Q: The target is an inhibitor I9 domain-containing protein from Tricholomatineae.

Target sequence: MSQSRSIIVFKESASMEDVRHLMDEVKQNGGHITNVYDSLFKGFAAVMSDTQLHTLQSAAKFRSSVIDYIESDGIVTTFA

Starting nanobody, numbered sequentially: EVQLVESGGGLVQAGGSLGLSCSASGLTVENYWTGWYRQAPGKQREFVARISRSGRLGYADTVKGRFTISRDNAKNTVYLQMNSLKPEDTAVYYCSSVNIPNNLYWGQGTLVTVSS

Here is the predicted structure of the unmutated complex.
Amino acid sequence: MSQSRSIIVFKESASMEDVRHLMDEVKQNGGHITNVYDSLFKGFAAVMSDTQLHTLQSAAKFRSSVIDYIESDGIVTTFA
Amino acid sequence: EVQLVESGGGLVQAGGSLGLSCSASGLTVENYWTGWYRQAPGKQREFVARISRSGRLGYADTVKGRFTISRDNAKNTVYLQMNSLKPEDTAVYYCSSVNIPNNLYWGQGTLVTVSS
Repeated sequence: MSQSRSIIVFKESASMEDVRHLMDEVKQNGGHITNVYDSLFKGFAAVMSDTQLHTLQSAAKFRSSVIDYIESDGIVTTFA
Repeated sequence: EVQLVESGGGLVQAGGSLGLSCSASGLTVENYWTGWYRQAPGKQREFVARISRSGRLGYADTVKGRFTISRDNAKNTVYLQMNSLKPEDTAVYYCSSVNIPNNLYWGQGTLVTVSS
């Protein structure tokens, strides 16, 4: 199963608590946080499965979501 | 060496307009989130505007509708067009850029003074 690195960008109205909450959810589902941003934008970068990425992309489509958009930064595969 | 150099600051009357530029060297603005912060005397630095790597824009509520951020990839430059200026916009304006590894860069700042 391939994994991708994505950058989750939060809405201007979101708090860093919102960011932390979603990061915890990502980690609980097997993802790995690589960077946290609290400067020009709020968000994080994470390596996660395609399944989890699709779940977040679907959630981001709702107006009530704290997620503004998700950028892909490429596919990461684990070597054996 | 990375450098961000702001220009375009000055004195302007309330209601007027001013354009700021942030010229970058040692980085390619297309690959960075780039934006503007400002700091008024005695106040904390505050976010003003940002442009993402893909060109998505973000603004602080206090400047929405009055300020416009843009980017010229060929000139490696980010701009802030400021319209309908108020005395409350008086500040030193800083250009900033950040990449995916979270390397954060700052310019030296340019002073904008808005007189009533």

A: All structures and binding outcomes here are computed, not measured.

Q: The first candidate changes binder asparagine 99 to tryptophan and leucine 104 to isoleucine, both in CDR3. Asn99 grazes target Tyr37; Leu104 packs against target Ser39. Which binds more strongly, candidate or starting reference?

A: The reference is predicted to, by far. The candidate has no reliable placement, so no contacts explain it; tryptophan may be too bulky.

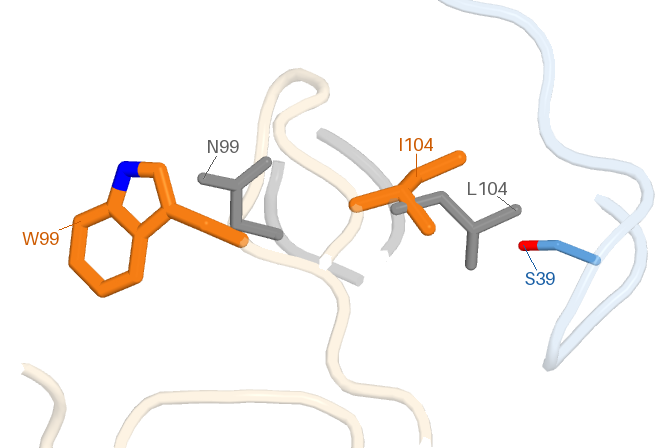
Edits at 99 and 104 near target Ser39, with old side chains gray, new ones orange and target residues blue. The close-ups each come from a single predicted structure, whose polar contacts are dashed; the text goes by what most predictions agree on, which may be fewer bonds.

Q: Next come arginine 50 to isoleucine in CDR2 and serine 97 to glycine in CDR3. Arg50 salt-bridges target Glu12, hydrogen-bonds to Leu40's backbone and packs against Leu40 and Phe41; Ser97 brushes Leu40. Would this bind less well?

A: No, it is predicted to bind better, and becomes the reference. Ile50 keeps only the packing, while Gly97 still brushes Leu40. Binder Trp33 and Ser52 gain contact with target Tyr69, and binder Val98 with Phe41. A compact hydrocarbon may suit this greasy patch.

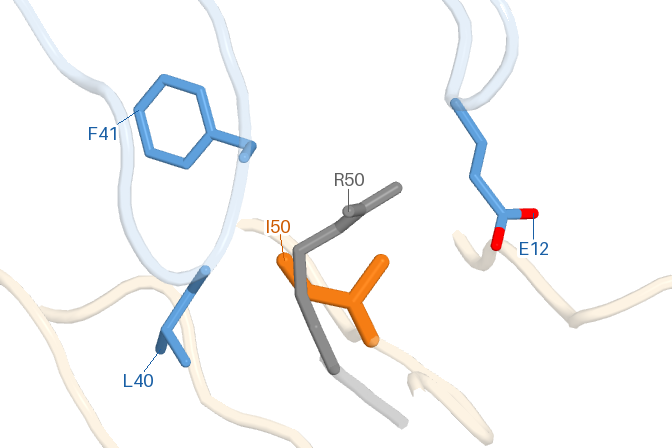
Arginine 50 to isoleucine, with target Glu12, Leu40 and Phe41.

Q: In CDR2, Ser52 packs against target Tyr69 and hydrogen-bonds to Glu71; Arg53 salt-bridges Glu71 and bonds to Ser72's backbone. Do serine 52 to glutamate and arginine 53 to histidine sacrifice binding?

A: Yes, heavily, in the prediction, and no dependable pose emerges. Adding negative charge and removing positive charge probably suits this acidic strand poorly.

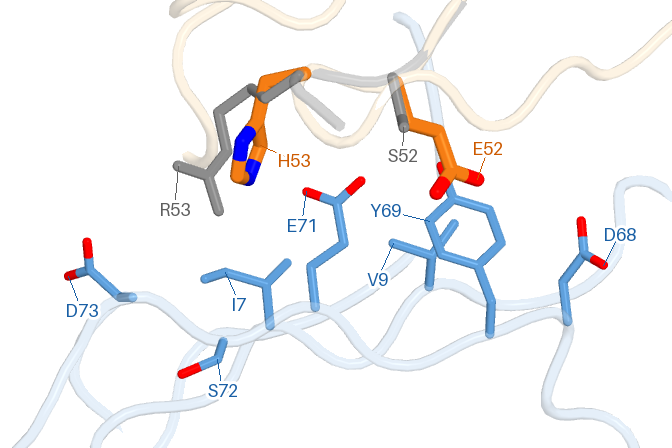
Edits at 52 and 53, overlaid on the earlier pose near target Tyr69 and Glu71.

Q: Consider isoleucine 100 to serine and asparagine 102 to aspartate. Ile100 packs against target Ile7 and Asp73, its backbone bonding to target Tyr37; Asn102 bonds to Val36's backbone and rests on that tyrosine. Is binding expected to hold, rise or fall?

A: Likely to fall sharply, with the pose uncertain. Serine offers less packing surface, and aspartate lacks asparagine's hydrogen-bond donor; either could matter.

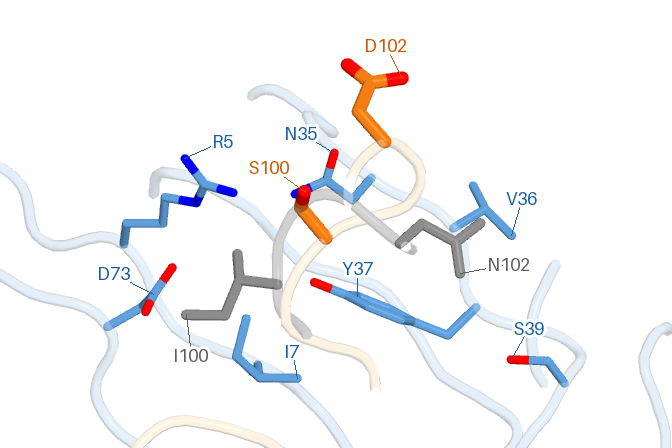
Edits at 100 and 102, near target Ile7, Val36 and Tyr37.

Q: Val98 packs against target Leu40 and Phe41, and Leu104 against Ser39 and Leu40. Do valine 98 to leucine and leucine 104 to phenylalanine count as a gain of binding?

A: No, a large predicted loss, without a trustworthy pose. Two larger side chains may crowd Leu40.

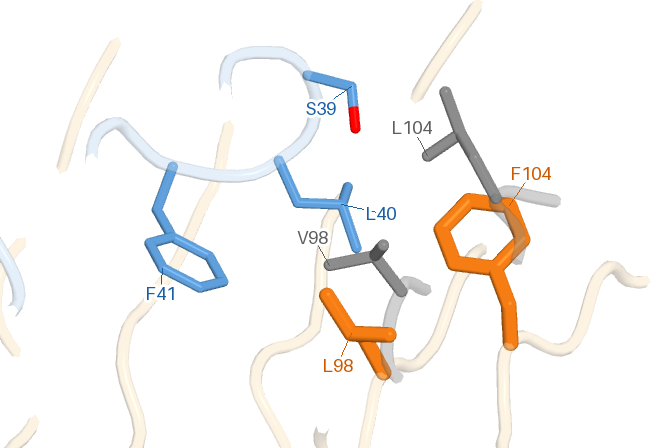
Edits at 98 and 104, with target Ser39, Leu40 and Phe41.

Q: Ser52 and Ser54 both hydrogen-bond to target Glu71. Is binding better after serine 52 to methionine and serine 54 to arginine?

A: No, it is modelled as far worse, with no settled placement. Despite arginine's complementary charge, losing both small hydroxyl side chains may disrupt the fit.

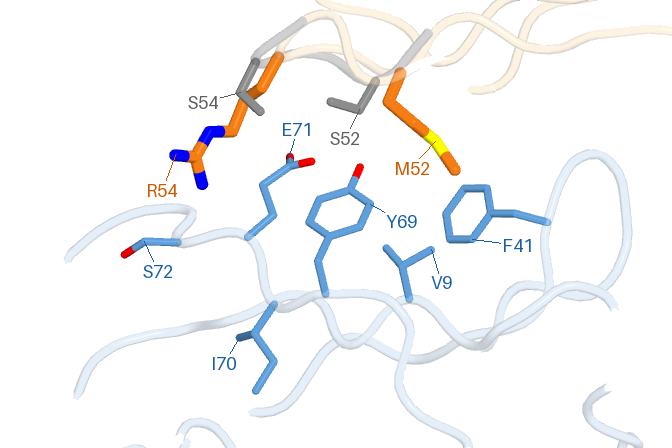
Edits at 52 and 54, near target Tyr69 and Glu71.

Q: Take tyrosine 59 to phenylalanine in CDR2 and serine 96 to arginine in CDR3. Tyr59 skims target Glu12; Ser96 packs against Leu40. How does this rank against the reference?

A: Far below it in predicted binding, and the pose is unresolved. A long, charged side chain beside hydrophobic Leu40 is the likelier problem.

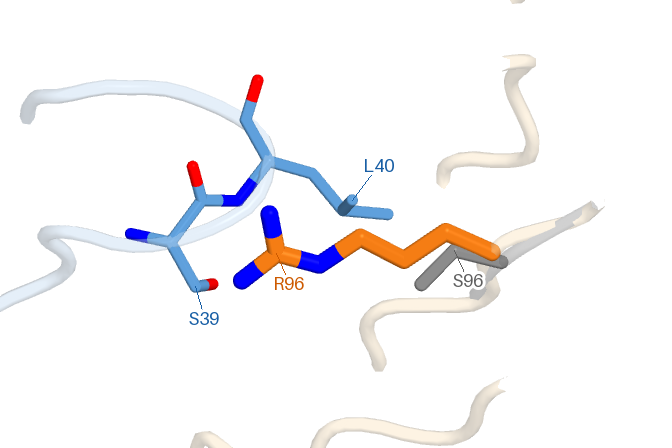
Serine 96 to arginine, overlaid on the earlier pose beside target Ser39 and Leu40.

Q: Ile50 and Leu104 both touch target Leu40, along with Phe41 and Ser39 respectively. Would isoleucine 50 to phenylalanine with leucine 104 to tryptophan bind less well?

A: Yes, much less well by prediction. No convincing pose forms; perhaps the rings fit poorly around Leu40.

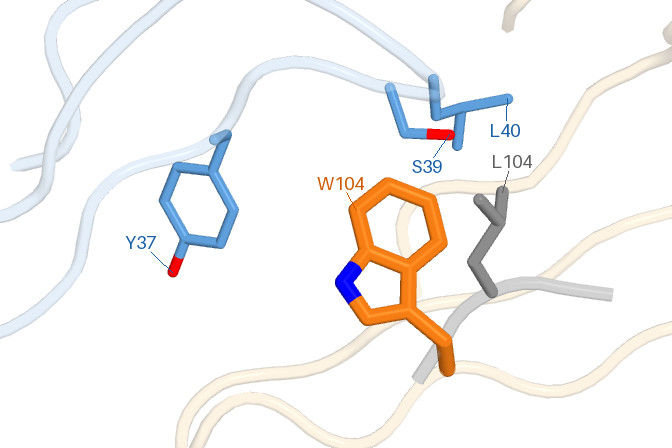
Leucine 104 to tryptophan, with target Tyr37, Ser39 and Leu40.

Q: Do arginine 53 to valine and leucine 104 to methionine cost binding? The old residues contact target Glu71 and Ser72, and Ser39 and Leu40, respectively.

A: Yes, the computed cost is large and the placement unreliable. Valine cannot form a salt bridge, though methionine may share the blame.

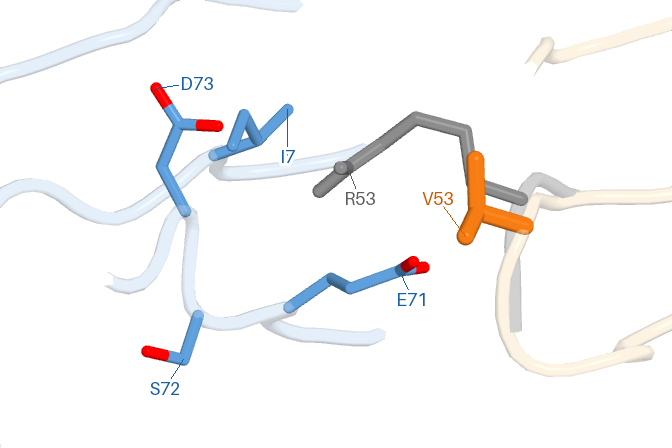
Arginine 53 to valine, near target Glu71, Ser72 and Asp73.

Q: Now serine 96 to glycine and isoleucine 100 to valine. Ser96 rests on target Leu40, and Ile100 on Ile7 and Asp73. What is expected of binding?

A: A likely gain, making this the reference. Gly96 only brushes Leu40. Val100 keeps its predecessor's contacts and adds a backbone bond to target Asn35, while binder Arg53 gains a salt bridge to Asp73. Smaller side chains may let the loop settle better.

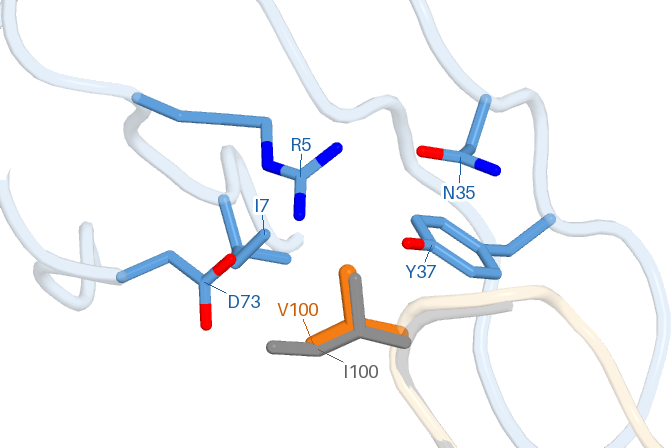
Isoleucine 100 to valine, with target Ile7, Asn35, Tyr37 and Asp73.

Q: In CDR2, Arg56 salt-bridges target Asp68 and packs against Tyr69; Val98 covers Leu40 and Phe41. Are arginine 56 to asparagine and valine 98 to leucine a gain?

A: No, predicted binding drops steeply. Asn56 trades the bridge for a hydrogen bond to Glu71, and Leu98 also reaches target Tyr37. Binder Val100 loses Asp73 and Leu104 loses Ser39, so leucine, present in two losing candidates, may displace CDR3.

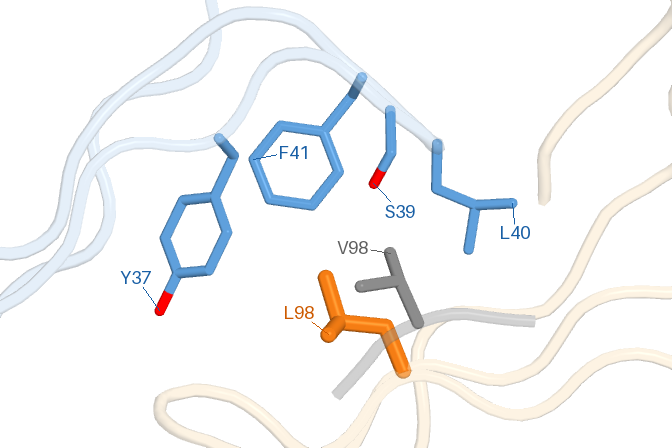
Valine 98 to leucine, with target Tyr37, Leu40 and Phe41.

Q: Ser54 hydrogen-bonds to target Glu71, and Gly97 grazes Leu40. Is binding better after serine 54 to glutamate and glycine 97 to methionine?

A: Better, yes, as modelled, and this becomes the reference. Glu54 packs against Glu71 and makes a backbone bond to it, but brings like charges together. Met97 hardly touches Leu40. Binder Arg56 loses its Asp68 bridge, and binder Tyr37 its bond to Ser39. The contacts do not explain the gain.

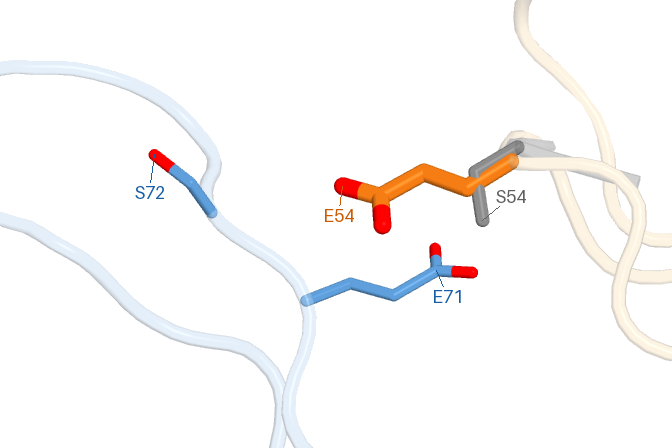
Serine 54 to glutamate, with target Glu71 and Ser72.

Q: Try tryptophan 33 to phenylalanine in CDR1 and isoleucine 50 to arginine. Trp33 packs against target Ile7 and Phe41 and hydrogen-bonds to Tyr69; Ile50 covers Leu40 and Phe41. Which is stronger, candidate or reference?

A: The reference is predicted to be stronger. Phe33 adds packing against Val9 and Glu71 but cannot bond to Tyr69. Arg50 regains the Glu12 bridge yet leaves Leu40. The lost contacts may outweigh the new ones.

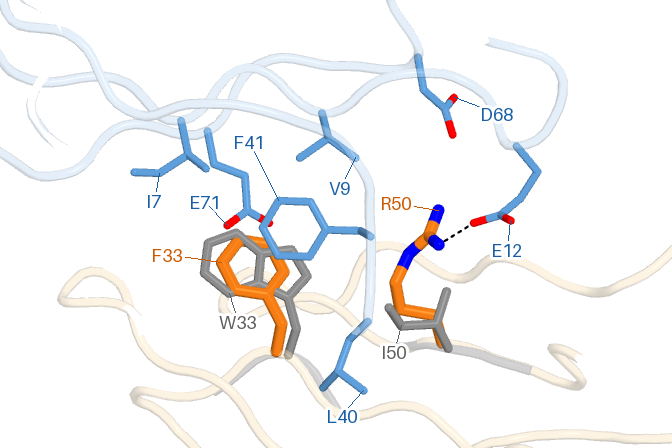
Edits at 33 and 50, with target Ile7, Glu12, Leu40 and Phe41.

Q: Ser52 contacts target Tyr69 and Glu71; Arg53 now bridges both Glu71 and Asp73. Would serine 52 to threonine with arginine 53 to serine bind less well?

A: Yes, far less well in the prediction. Thr52 keeps serine's contacts, but Ser53 only grazes Glu71, and binder Trp33 loses its Tyr69 bond. The missing salt bridges are the likeliest cause.

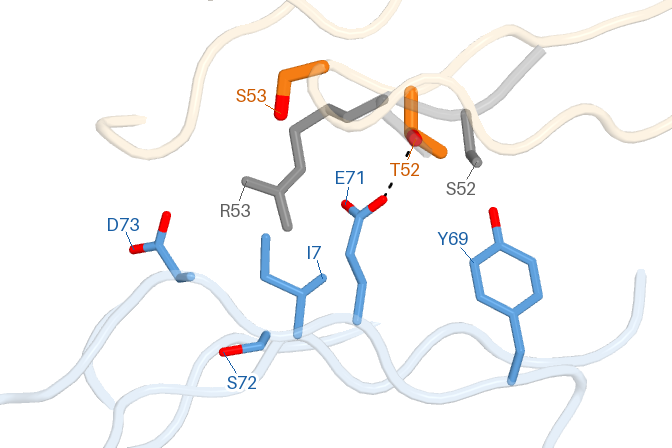
Edits at 52 and 53, with target Tyr69, Glu71 and Asp73.

Q: Do isoleucine 50 to phenylalanine and leucine 104 to isoleucine sacrifice binding? Both old residues pack against target Leu40.

A: Yes, a large predicted sacrifice. Phe50 retains only Phe41, Ile104 only Ser39, and binder Trp33's Tyr69 bond disappears. Shape around Leu40 seems to matter, beyond hydrophobicity.

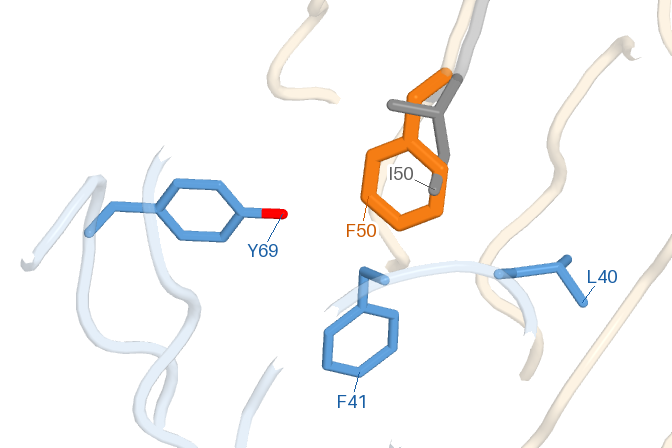
Isoleucine 50 to phenylalanine, with target Leu40, Phe41 and Tyr69.

Q: Arg53 holds target Glu71, Ser72 and Asp73; Val100 contacts target Ile7, Tyr37 and Asp73. With arginine 53 to proline and valine 100 to serine, is binding kept, gained or lost?

A: Likely lost, by a wide margin. Pro53 just skims Glu71, and Ser100 target Asn35 and Tyr37. Binder Pro101 moves onto those two while Asn102 loses its contacts, suggesting that CDR3 shifts without its hydrophobic anchor.

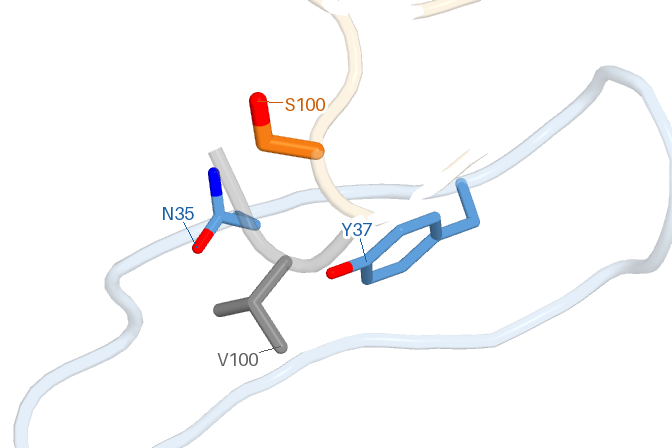
Valine 100 to serine near target Asn35 and Tyr37, with the old binder overlaid on the new pose.

Q: Which design is best overall?

A: The reference carrying Ile50, Glu54, Gly96, Met97 and Val100. It is predicted to bind far better than the start, with a confidently modelled interface.

Final sequence: EVQLVESGGGLVQAGGSLGLSCSASGLTVENYWTGWYRQAPGKQREFVAIISREGRLGYADTVKGRFTISRDNAKNTVYLQMNSLKPEDTAVYYCGMVNVPNNLYWGQGTLVTVSS

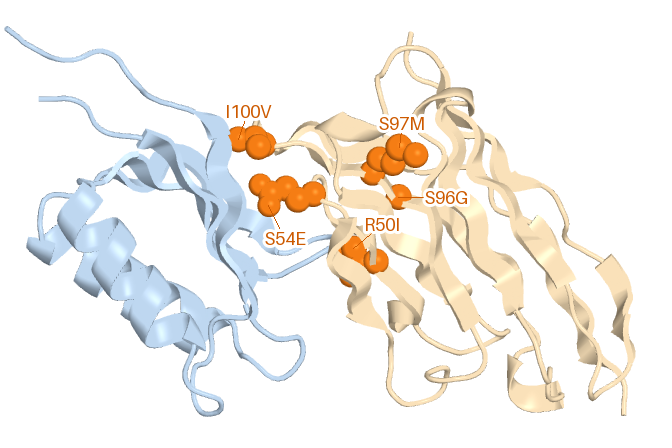
The final complex, target pale blue and binder pale orange, with changed side chains as orange spheres.

Q: What does this target want from a binder?

A: The predictions favor closely fitting hydrophobic cover for target Leu40 and Phe41, from binder Ile50, Val98 and Leu104, helped at Leu40 by framework Tyr37 and Trp106. Binder Trp33 supplies both packing and a hydrogen bond to Tyr69. At the acidic strand, they favor a small hydroxyl at binder position 52 and arginine at 53, bridging target Glu71 and Asp73. In CDR3, they favor a small branched hydrophobe at 100 against target Ile7, and asparagine at 102 bonding to Val36's backbone.

They disfavor replacing Arg53 or Leu104, enlarging 96 or 98, phenylalanine at 50 and serine at 100. Every edit comes paired with another, so these individual preferences remain inferences.